Q: The target is aspartate racemase from Micrococcaceae: MGPLATAHFYQTIASLTAAQTDQQHLPVVIWADPRVPDRTDFLLGRGRSPVWMMAKGINALEQAGARAVAIPCNTAHAFLPELQAETPLKIVDMIRATVADAVKLHPDAKCIGILGTRGTRRARLYETAAAEIGLGVRHVSEHDQRTMVDEAIRLVKQGEPLDKAVQLIRAAAETLQRDGADIAIAACTEIPLITNQAAQVLPIMDSVTSLATACIREFGFEVAGL

The starting binder is a nanobody: QVQLVESGGGLVQAGDSLRLSCAASGRTVSIHTVAWFRQAPGKEREFVAAIKIVELITYYADSVRGRFTISKDNAKNTVNLRMNSLKSEDTAIYYCAALRFPNILNPTQEEFYNYWGQGTQVTVSS

The two are predicted to dock like this:
């Protein structure tokens, strides 16, 4: 996965773990290989499959003594069935963890909106998870996906000034709200950087944080709080 | 149930400073975000400031940015709002609110706060 996203995920785990000493933190091994092929490109019919390199990384983690695996990328979960078949290690399901948190946050929610990659949309990742608990899912139109959400992600990845990306995500959030979304999911690591205006339209939930808290709880550690 | 108790309200003159505190008590729910909201007479309740108490990330309404500071006091286990350069427009009932989930981005919307205090009056006279 991307190196900054991987570092951010580990920082999130460490920050949210209830610990007073270093020894009370979760033991972690990180396999960071940025050469994994682009997940969205493959799901759109372009480029090489990322599965073999991800499976190789999971095998390396197993050999290092890991007992569970987390993948801090929503789109990569399109390959979760294939990856899980290749390992005895539990792969923590980011998508299901995020949907479960949305219900806990907003028990009256009927519908979630997705702000993520076209690959996440194409693979119907949130639709599958949400159907298990009776939640509806909304995406913006295919046109708005390209011109608003994909464009905002591109601007963040390229290091552009964020003003336009912030406006584009606000516009996408407005569309999701009008279409009946009760809460939106920031389903890509770039989205949390540009949600300050969109969050005034709809509450927005961070999927990376949901994965981090799921990992903390998987091993019986506690999530920090007041 | 979490109980939130505000303290520190009162009558002050324009230009003065005031410090509000929010203490949580009761049984056993982790709180990850604490916010202050305020309601002036005849107006809707509005967001003032919030802090994610683990990451120490802060959020401010534009009307208070640079004048108000939200912070966590680890020794007293409270969240404080220090209000400097007070104006008559700051006159309101100030409410402490708490959100138990760490994954809300930019947590400025009141509808998603799980727990609320009873409020404390701040009055700024000229």
């Amino acid at each position: 996965m991307g190196p900054l996203a991987t570092a951010h995920f580990y920082q999130t785990i460490a920050s949210l773990t209830a610990a007073q000493t270093d020894q009370q933190h979760l033991p972690v091994v990180i396999w960071a290989d940025p050469r994994v092929p682009d997940r969205t490109d493959f799901l759109l019919g372009r480029g090489r499959s990322p599965v073999w390199m991800m499976a190789k990384g999971i095998n390396a983690l197993e050999q290092a003594g890991a007992r569970a695996v987390a993948i801090p990328c929503n789109t990569a979960h399109a390959f979760l069935p294939e990856l899980q078949a290749e390992t005895p290690l539990k792969i923590v399901d980011m998508i299901r963890a995020t949907v479960a948190d949305a219900v806990k946050l907003h028990p009256d929610a009927k519908c979630i909106g997705i702000l993520g990659t076209r690959g996440t949309r194409r693979a119907r990742l949130y639709e599958t998870a949400a159907a298990e608990i009776g939640l509806g899912v909304r995406h913006v139109s295919e046109h708005d996906q390209r011109t608003m959400v994909d464009e905002a992600i591109r601007l963040v990845k390229q290091g552009e000034p964020l003003d336009k990306a912030v406006q584009l995500i606000r516009a996408a959030a407005e569309t999701l709200q009008r279409d009946g979304a009760d809460i939106a999911i920031a389903a890509c690591t770039e989205i949390p950087l540009i949600t300050n205006q969109a969050a005034q339209v709809l509450p927005i939930m961070d999927s990376v944080t949901s994965l981090a808290t799921a990992c903390i709880r998987e091993f019986g550690f506690e999530v920090a709080g007041l | 149930q979490v109980q939130l108790v505000e303290s520190g309200g009162g009558l002050v003159q324009a230009g003065d400073s005031l410090r509000l505190s929010c203490a949580a008590s009761g049984r056993t729910v982790s709180i990850h975000t604490v916010a202050w909201f305020r309601q002036a007479p005849g107006k809707e309740r509005e967001f003032v400031a919030a802090i994610k108490i683990v990451e120490l990330i802060t959020y401010y309404a534009d009307s208070v940015r640079g004048r108000f500071t939200i912070s966590k006091d680890n020794a007293k286990n409270t969240v404080n709002l220090r209000m400097n350069s007070l104006k008559s427009e700051d006159t309101a009932i100030y409410y402490c609110a708490a959100l138990r989930f760490p994954n809300i981005l930019n947590p400025t919307q009141e509808e998603f706060y799980n727990y609320w205090g009873q409020g404390t009056q701040v009055t700024v006279s000229s």

How does it sit?

A: Every structure and effect here is computed by prediction, not measured. Numbering runs sequentially along each chain, with no antibody scheme.

The binder's CDR3 lies along a target strand, its N103 and L105 making backbone hydrogen bonds with target D206 and I204, respectively. Binder F101 rests against target K104 and L105 on a helix. CDR1 and CDR2 hold the target's loop at A224 to L226.

Q: Is binding diminished in the binder's F101->L variant?

A: No, predicted binding is about the same, and the baseline, the best design so far, stands. Leucine lies against target K104 and L105 as phenylalanine does, suggesting that this spot needs no aromatic ring.

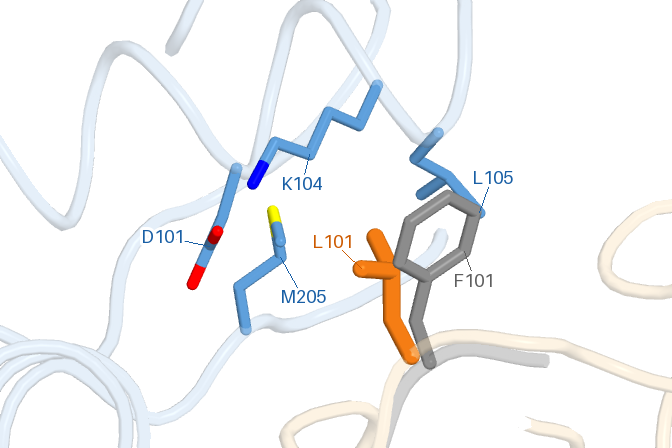
F101->L beside target K104 and L105, with the old side chain gray, the new one orange and target residues blue. Only one of the repeated predictions is pictured each time, with dashes for its possible hydrogen bonds; only those that persist from model to model count as bonds in the text.

Q: Should E111->K + F112->L be avoided?

A: No, the pair boosts predicted binding and becomes the baseline. In CDR3, residue 112 keeps target P203 and trades target H106 for L105, a nonpolar partner suited to leucine. Residue 111 has no lasting contact either way, while binder R27 gains contact with target L226. Neither edit can be credited alone.

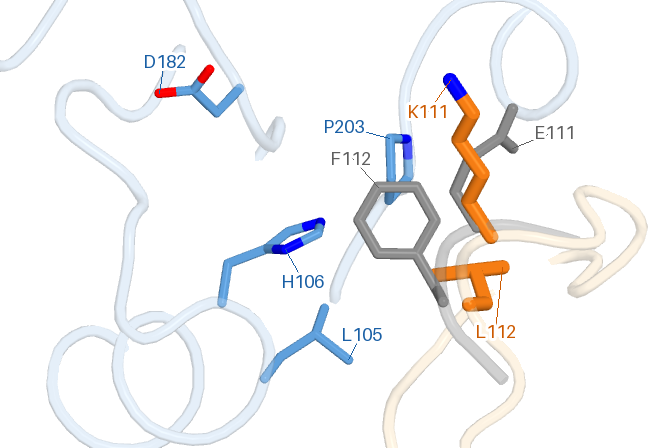
E111->K + F112->L with target L105, H106, D182 and P203.

Q: In which direction does N106->M push binding?

A: Downward, in the prediction. Methionine keeps this CDR3 position against target N196 and A199 but loses asparagine's hydrogen bond to target T195, the likely cost.

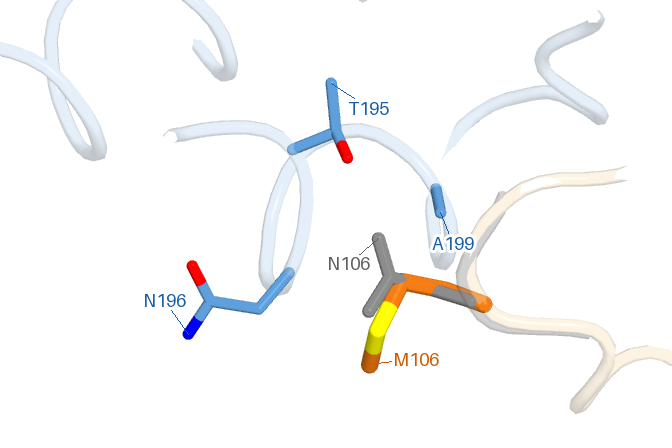
N106->M with target T195, N196 and A199.

Q: Any binding penalty from H32->E?

A: Yes, a predicted penalty. The CDR1 histidine hydrogen-bonds to the backbone of target A224, whereas glutamate only grazes that loop. A new bond from binder Q109 to the backbone of target L202 apparently cannot compensate.

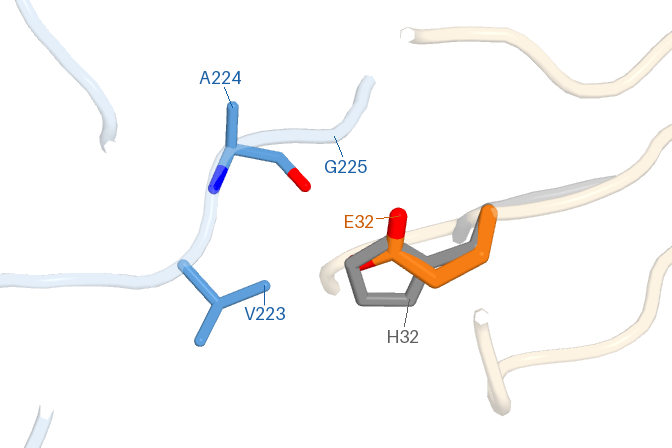
H32->E with target V223, A224 and G225.

Q: The I53->V candidate and the baseline bind about equally. True or false?

A: False; the candidate is predicted to bind better and becomes the baseline. The smaller CDR2 side chain lets go of target G225 but keeps L226, which the binder's framework N77 now meets too. Trimming a carbon may let the target's loop settle more comfortably.

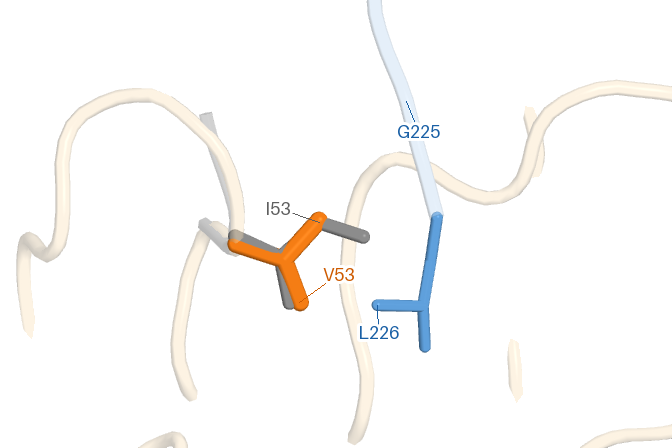
I53->V with target G225 and L226.

Q: Is binding diminished by N103->Y?

A: No, modelled binding holds level, so the baseline stays. Asparagine hydrogen-bonds to target D101 and S210. Tyrosine loses the S210 bond but lies against D101 and bonds to its backbone, perhaps an even exchange. The backbone pairing with target D206 survives.

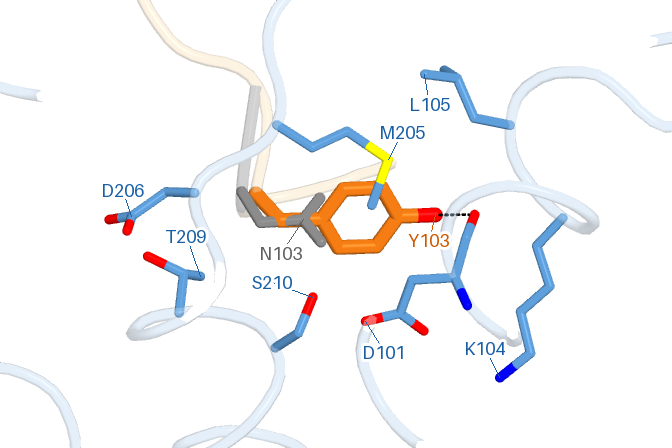
N103->Y with target D101, M205, D206, T209 and S210.

Q: Should V54->I + F101->N be avoided?

A: Yes, predicted binding drops sharply. In the baseline, V54 of CDR2 touches target L16 and A224, and binder F101 covers target K104 and L105. The candidate cannot be placed reliably, so its contacts offer no explanation, and this pair alone cannot assign blame.

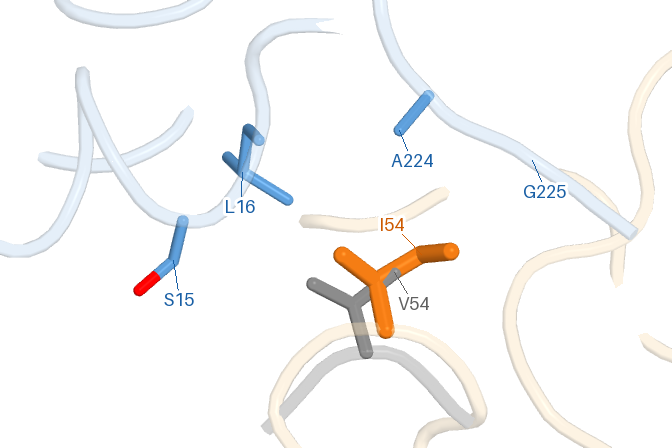
V54->I with target S15, L16, A224 and G225.

Q: Which way does N103->S push binding?

A: Far downward, as computed, leaving no trustworthy pose. Serine is polar but may be too short to bridge target D101 and S210 as asparagine does.

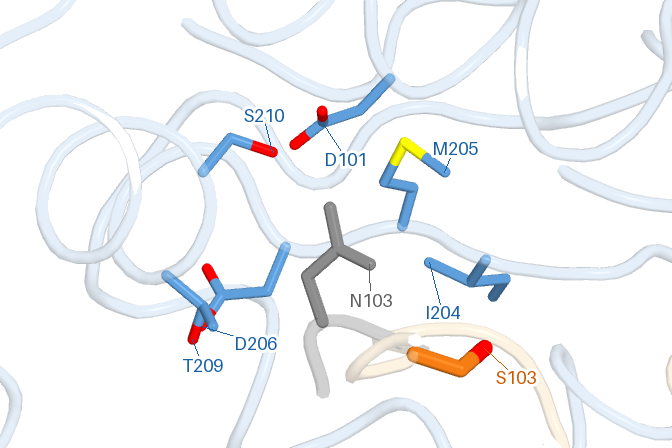
N103->S, laid onto the earlier design's pose, with target D101, D206 and S210.

Q: Any penalty from L99->R + F101->W?

A: Yes, binding is expected to weaken. In CDR3, L99 only brushes target L105, and arginine finds no steady partner. Tryptophan still covers target K104 and L105, but neighbouring binder P102 loses target L16 and T209, among other shifts. Either added bulk or added charge could be unsettling the loop.

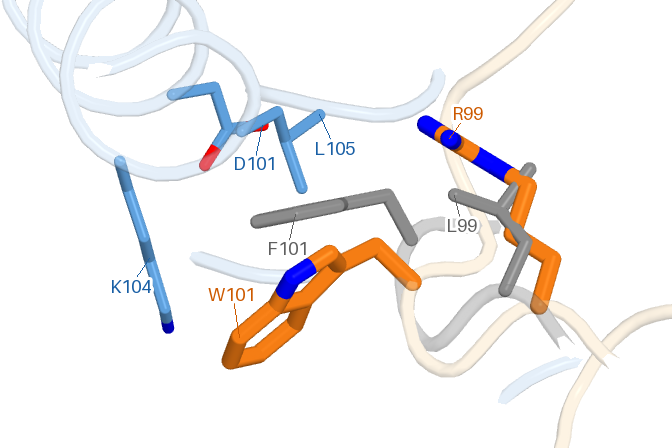
L99->R + F101->W with target D101, K104 and L105.

Q: F101->N alone binds about as well as the baseline. True or false?

A: False; it is predicted to bind far worse. Asparagine keeps target L105 but loses K104. Since leucine is tolerated here, the position probably needs nonpolar surface against the target's leucine and the carbon chain of its lysine. This edit could also account for the drop when paired with V54->I.

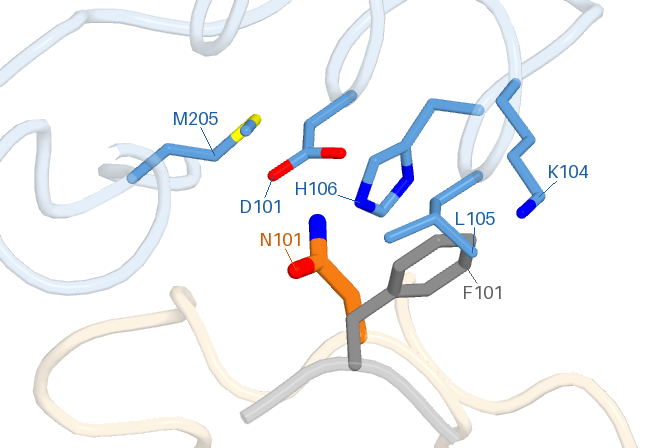
F101->N with target D101, K104, L105 and H106.

Q: Is binding diminished in the R27->K candidate?

A: No, predicted binding is essentially unchanged, and arginine stays. In the current baseline this CDR1 residue has no persistent target contact, and neither does lysine, which keeps the same charge.

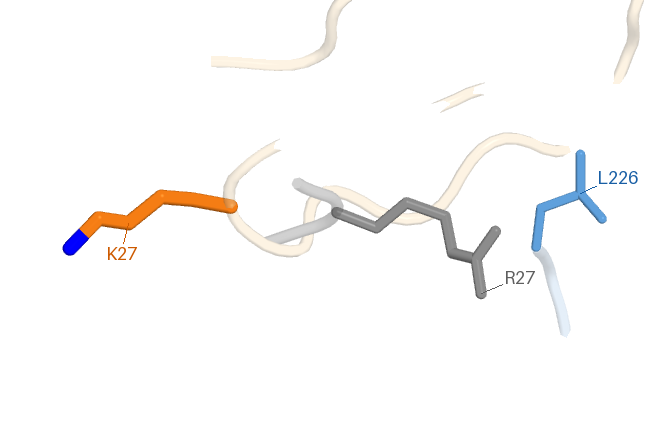
R27->K with target L226.

Q: Should Q109->L be avoided?

A: No, it boosts computed binding and joins the baseline. This CDR3 glutamine hydrogen-bonds to the backbone of target A199 and touches P203. Leucine gives up the bond but nestles against target Q200, L202 and P203, so nonpolar packing seems worth more on this patch.

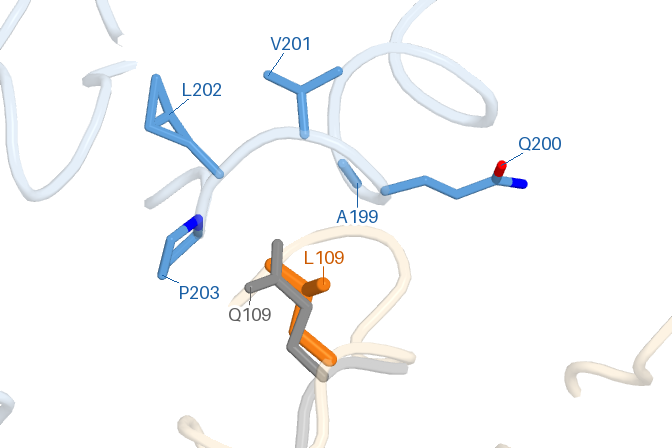
Q109->L with target A199, Q200, L202 and P203.

Q: In which direction does S30->N push binding?

A: Nowhere much; the prediction stays put, as does the baseline. The CDR1 serine only skims target V223, G225 and L226, and asparagine makes no regular contact, so there seems little to lose.

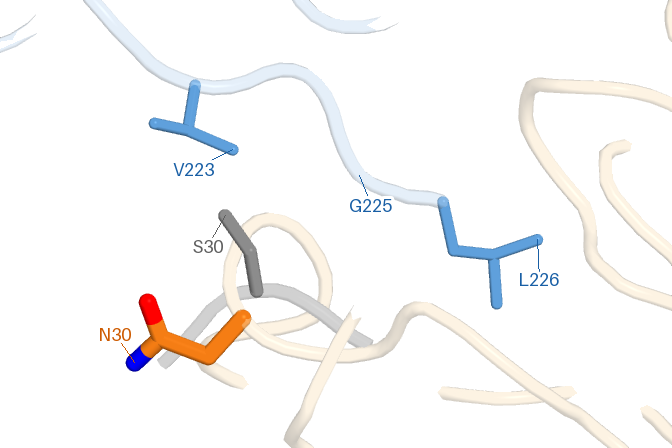
S30->N with target V223, G225 and L226.

Q: Any binding penalty from P102->S + L112->T?

A: Yes, a modelled penalty. The binder's proline sits against target L16 and T209, and its leucine against target P203. Both small polar replacements hardly reach those partners. Lost packing is a plausible cause, though each edit's share is unknown.

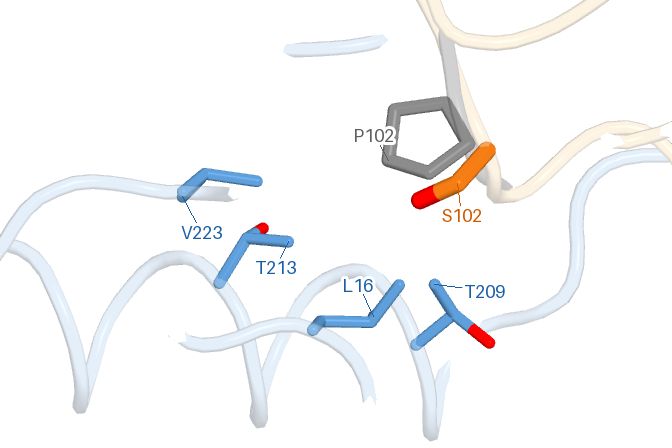
P102->S with target L16, T209 and T213.

Q: The binder's L105->W variant and the baseline bind about equally. True or false?

A: False; the variant's predicted binding is far worse. Leucine fits among target P192, I204 and D206. Tryptophan retains the backbone bond to I204 but packs only against P192, suggesting that its rings are too large for the space.

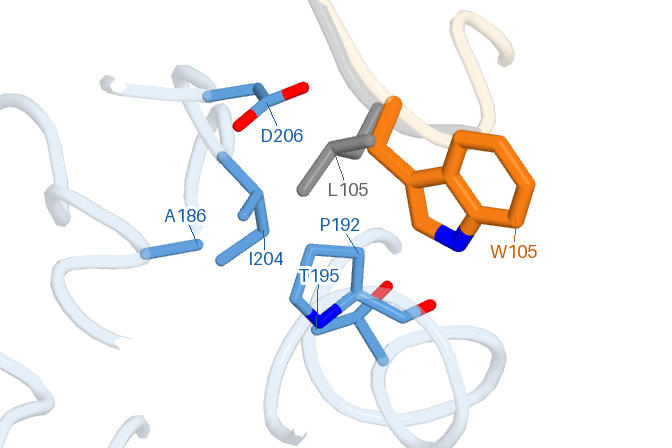
Binder L105->W with target P192, I204 and D206.

Q: Is binding diminished by N103->K?

A: Yes, greatly, according to the prediction. Target D101 and D206 might seem inviting for a positive charge, yet no dependable pose emerges. Lysine may be unable to replace asparagine's hydrogen bonds to target D101 and S210, but that is conjecture.

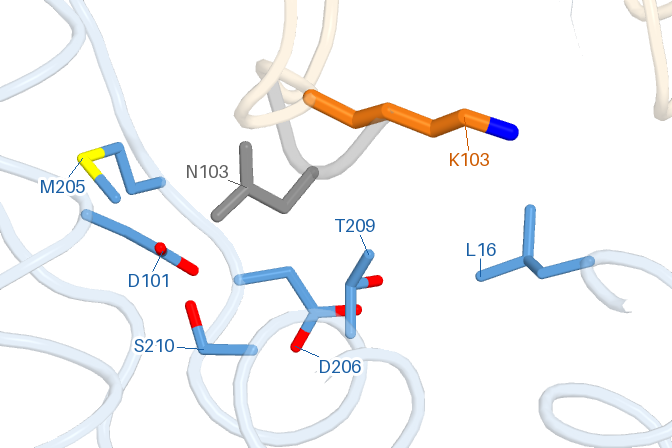
N103->K with target D101, D206, T209 and S210.

Q: Should E55->G + N103->L be avoided?

A: Yes, expected binding falls steeply. E55 in CDR2 scarcely meets target L16, and glycine has no stable contact. Leucine at 103 keeps the backbone bond to target D206 and lies against D101 and S210, but its side chain cannot hydrogen-bond to them. That loss is a likely cause, though glycine's flexibility may contribute.

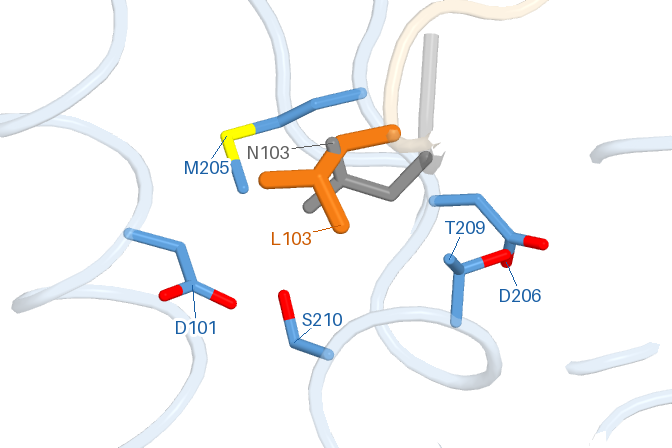
N103->L with target D101, M205, D206, T209 and S210.

Q: Which design comes out best overall?

A: The one carrying I53->V + Q109->L + E111->K + F112->L: QVQLVESGGGLVQAGDSLRLSCAASGRTVSIHTVAWFRQAPGKEREFVAAIKVVELITYYADSVRGRFTISKDNAKNTVNLRMNSLKSEDTAIYYCAALRFPNILNPTLEKLYNYWGQGTQVTVSS

It is predicted to bind far better than the start, with moderate confidence in the modelled interface.

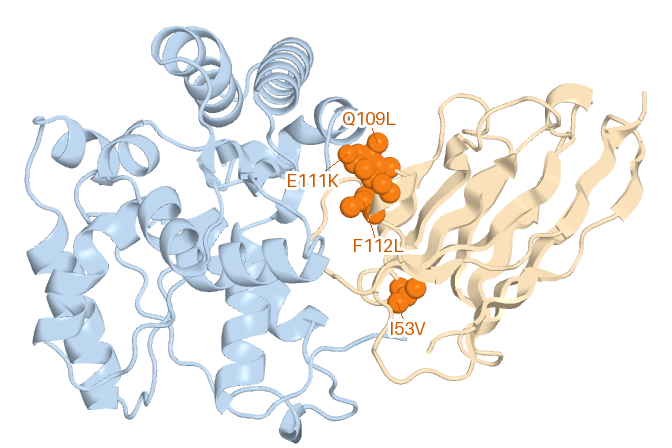
The final complex, with the target pale blue, the binder pale orange and side chains that differ from the start as orange spheres.

Q: What does this target want from a binder?

A: The predictions favor a CDR3 paired with the target's strand through the backbones of binder 103 and 105. Position 103 seems to need an uncharged side chain that can reach and hydrogen-bond to target D101, as asparagine and tyrosine do. Binder 105 prefers leucine to tryptophan, and 106 prefers asparagine, bonded to target T195.

Around that core, they favor nonpolar binder residues: phenylalanine or leucine at 101, leucine at 109 and, on the evidence of paired edits, proline at 102 and leucine at 112 alongside lysine at 111. The target's A224 to L226 loop is best served by binder H32 and V53, while binder 27 and 30 tolerate conservative edits.

They argue against asparagine at binder 101, serine or lysine at 103, tryptophan's bulk at 105, and giving up the hydrogen bonds at 32 and 106.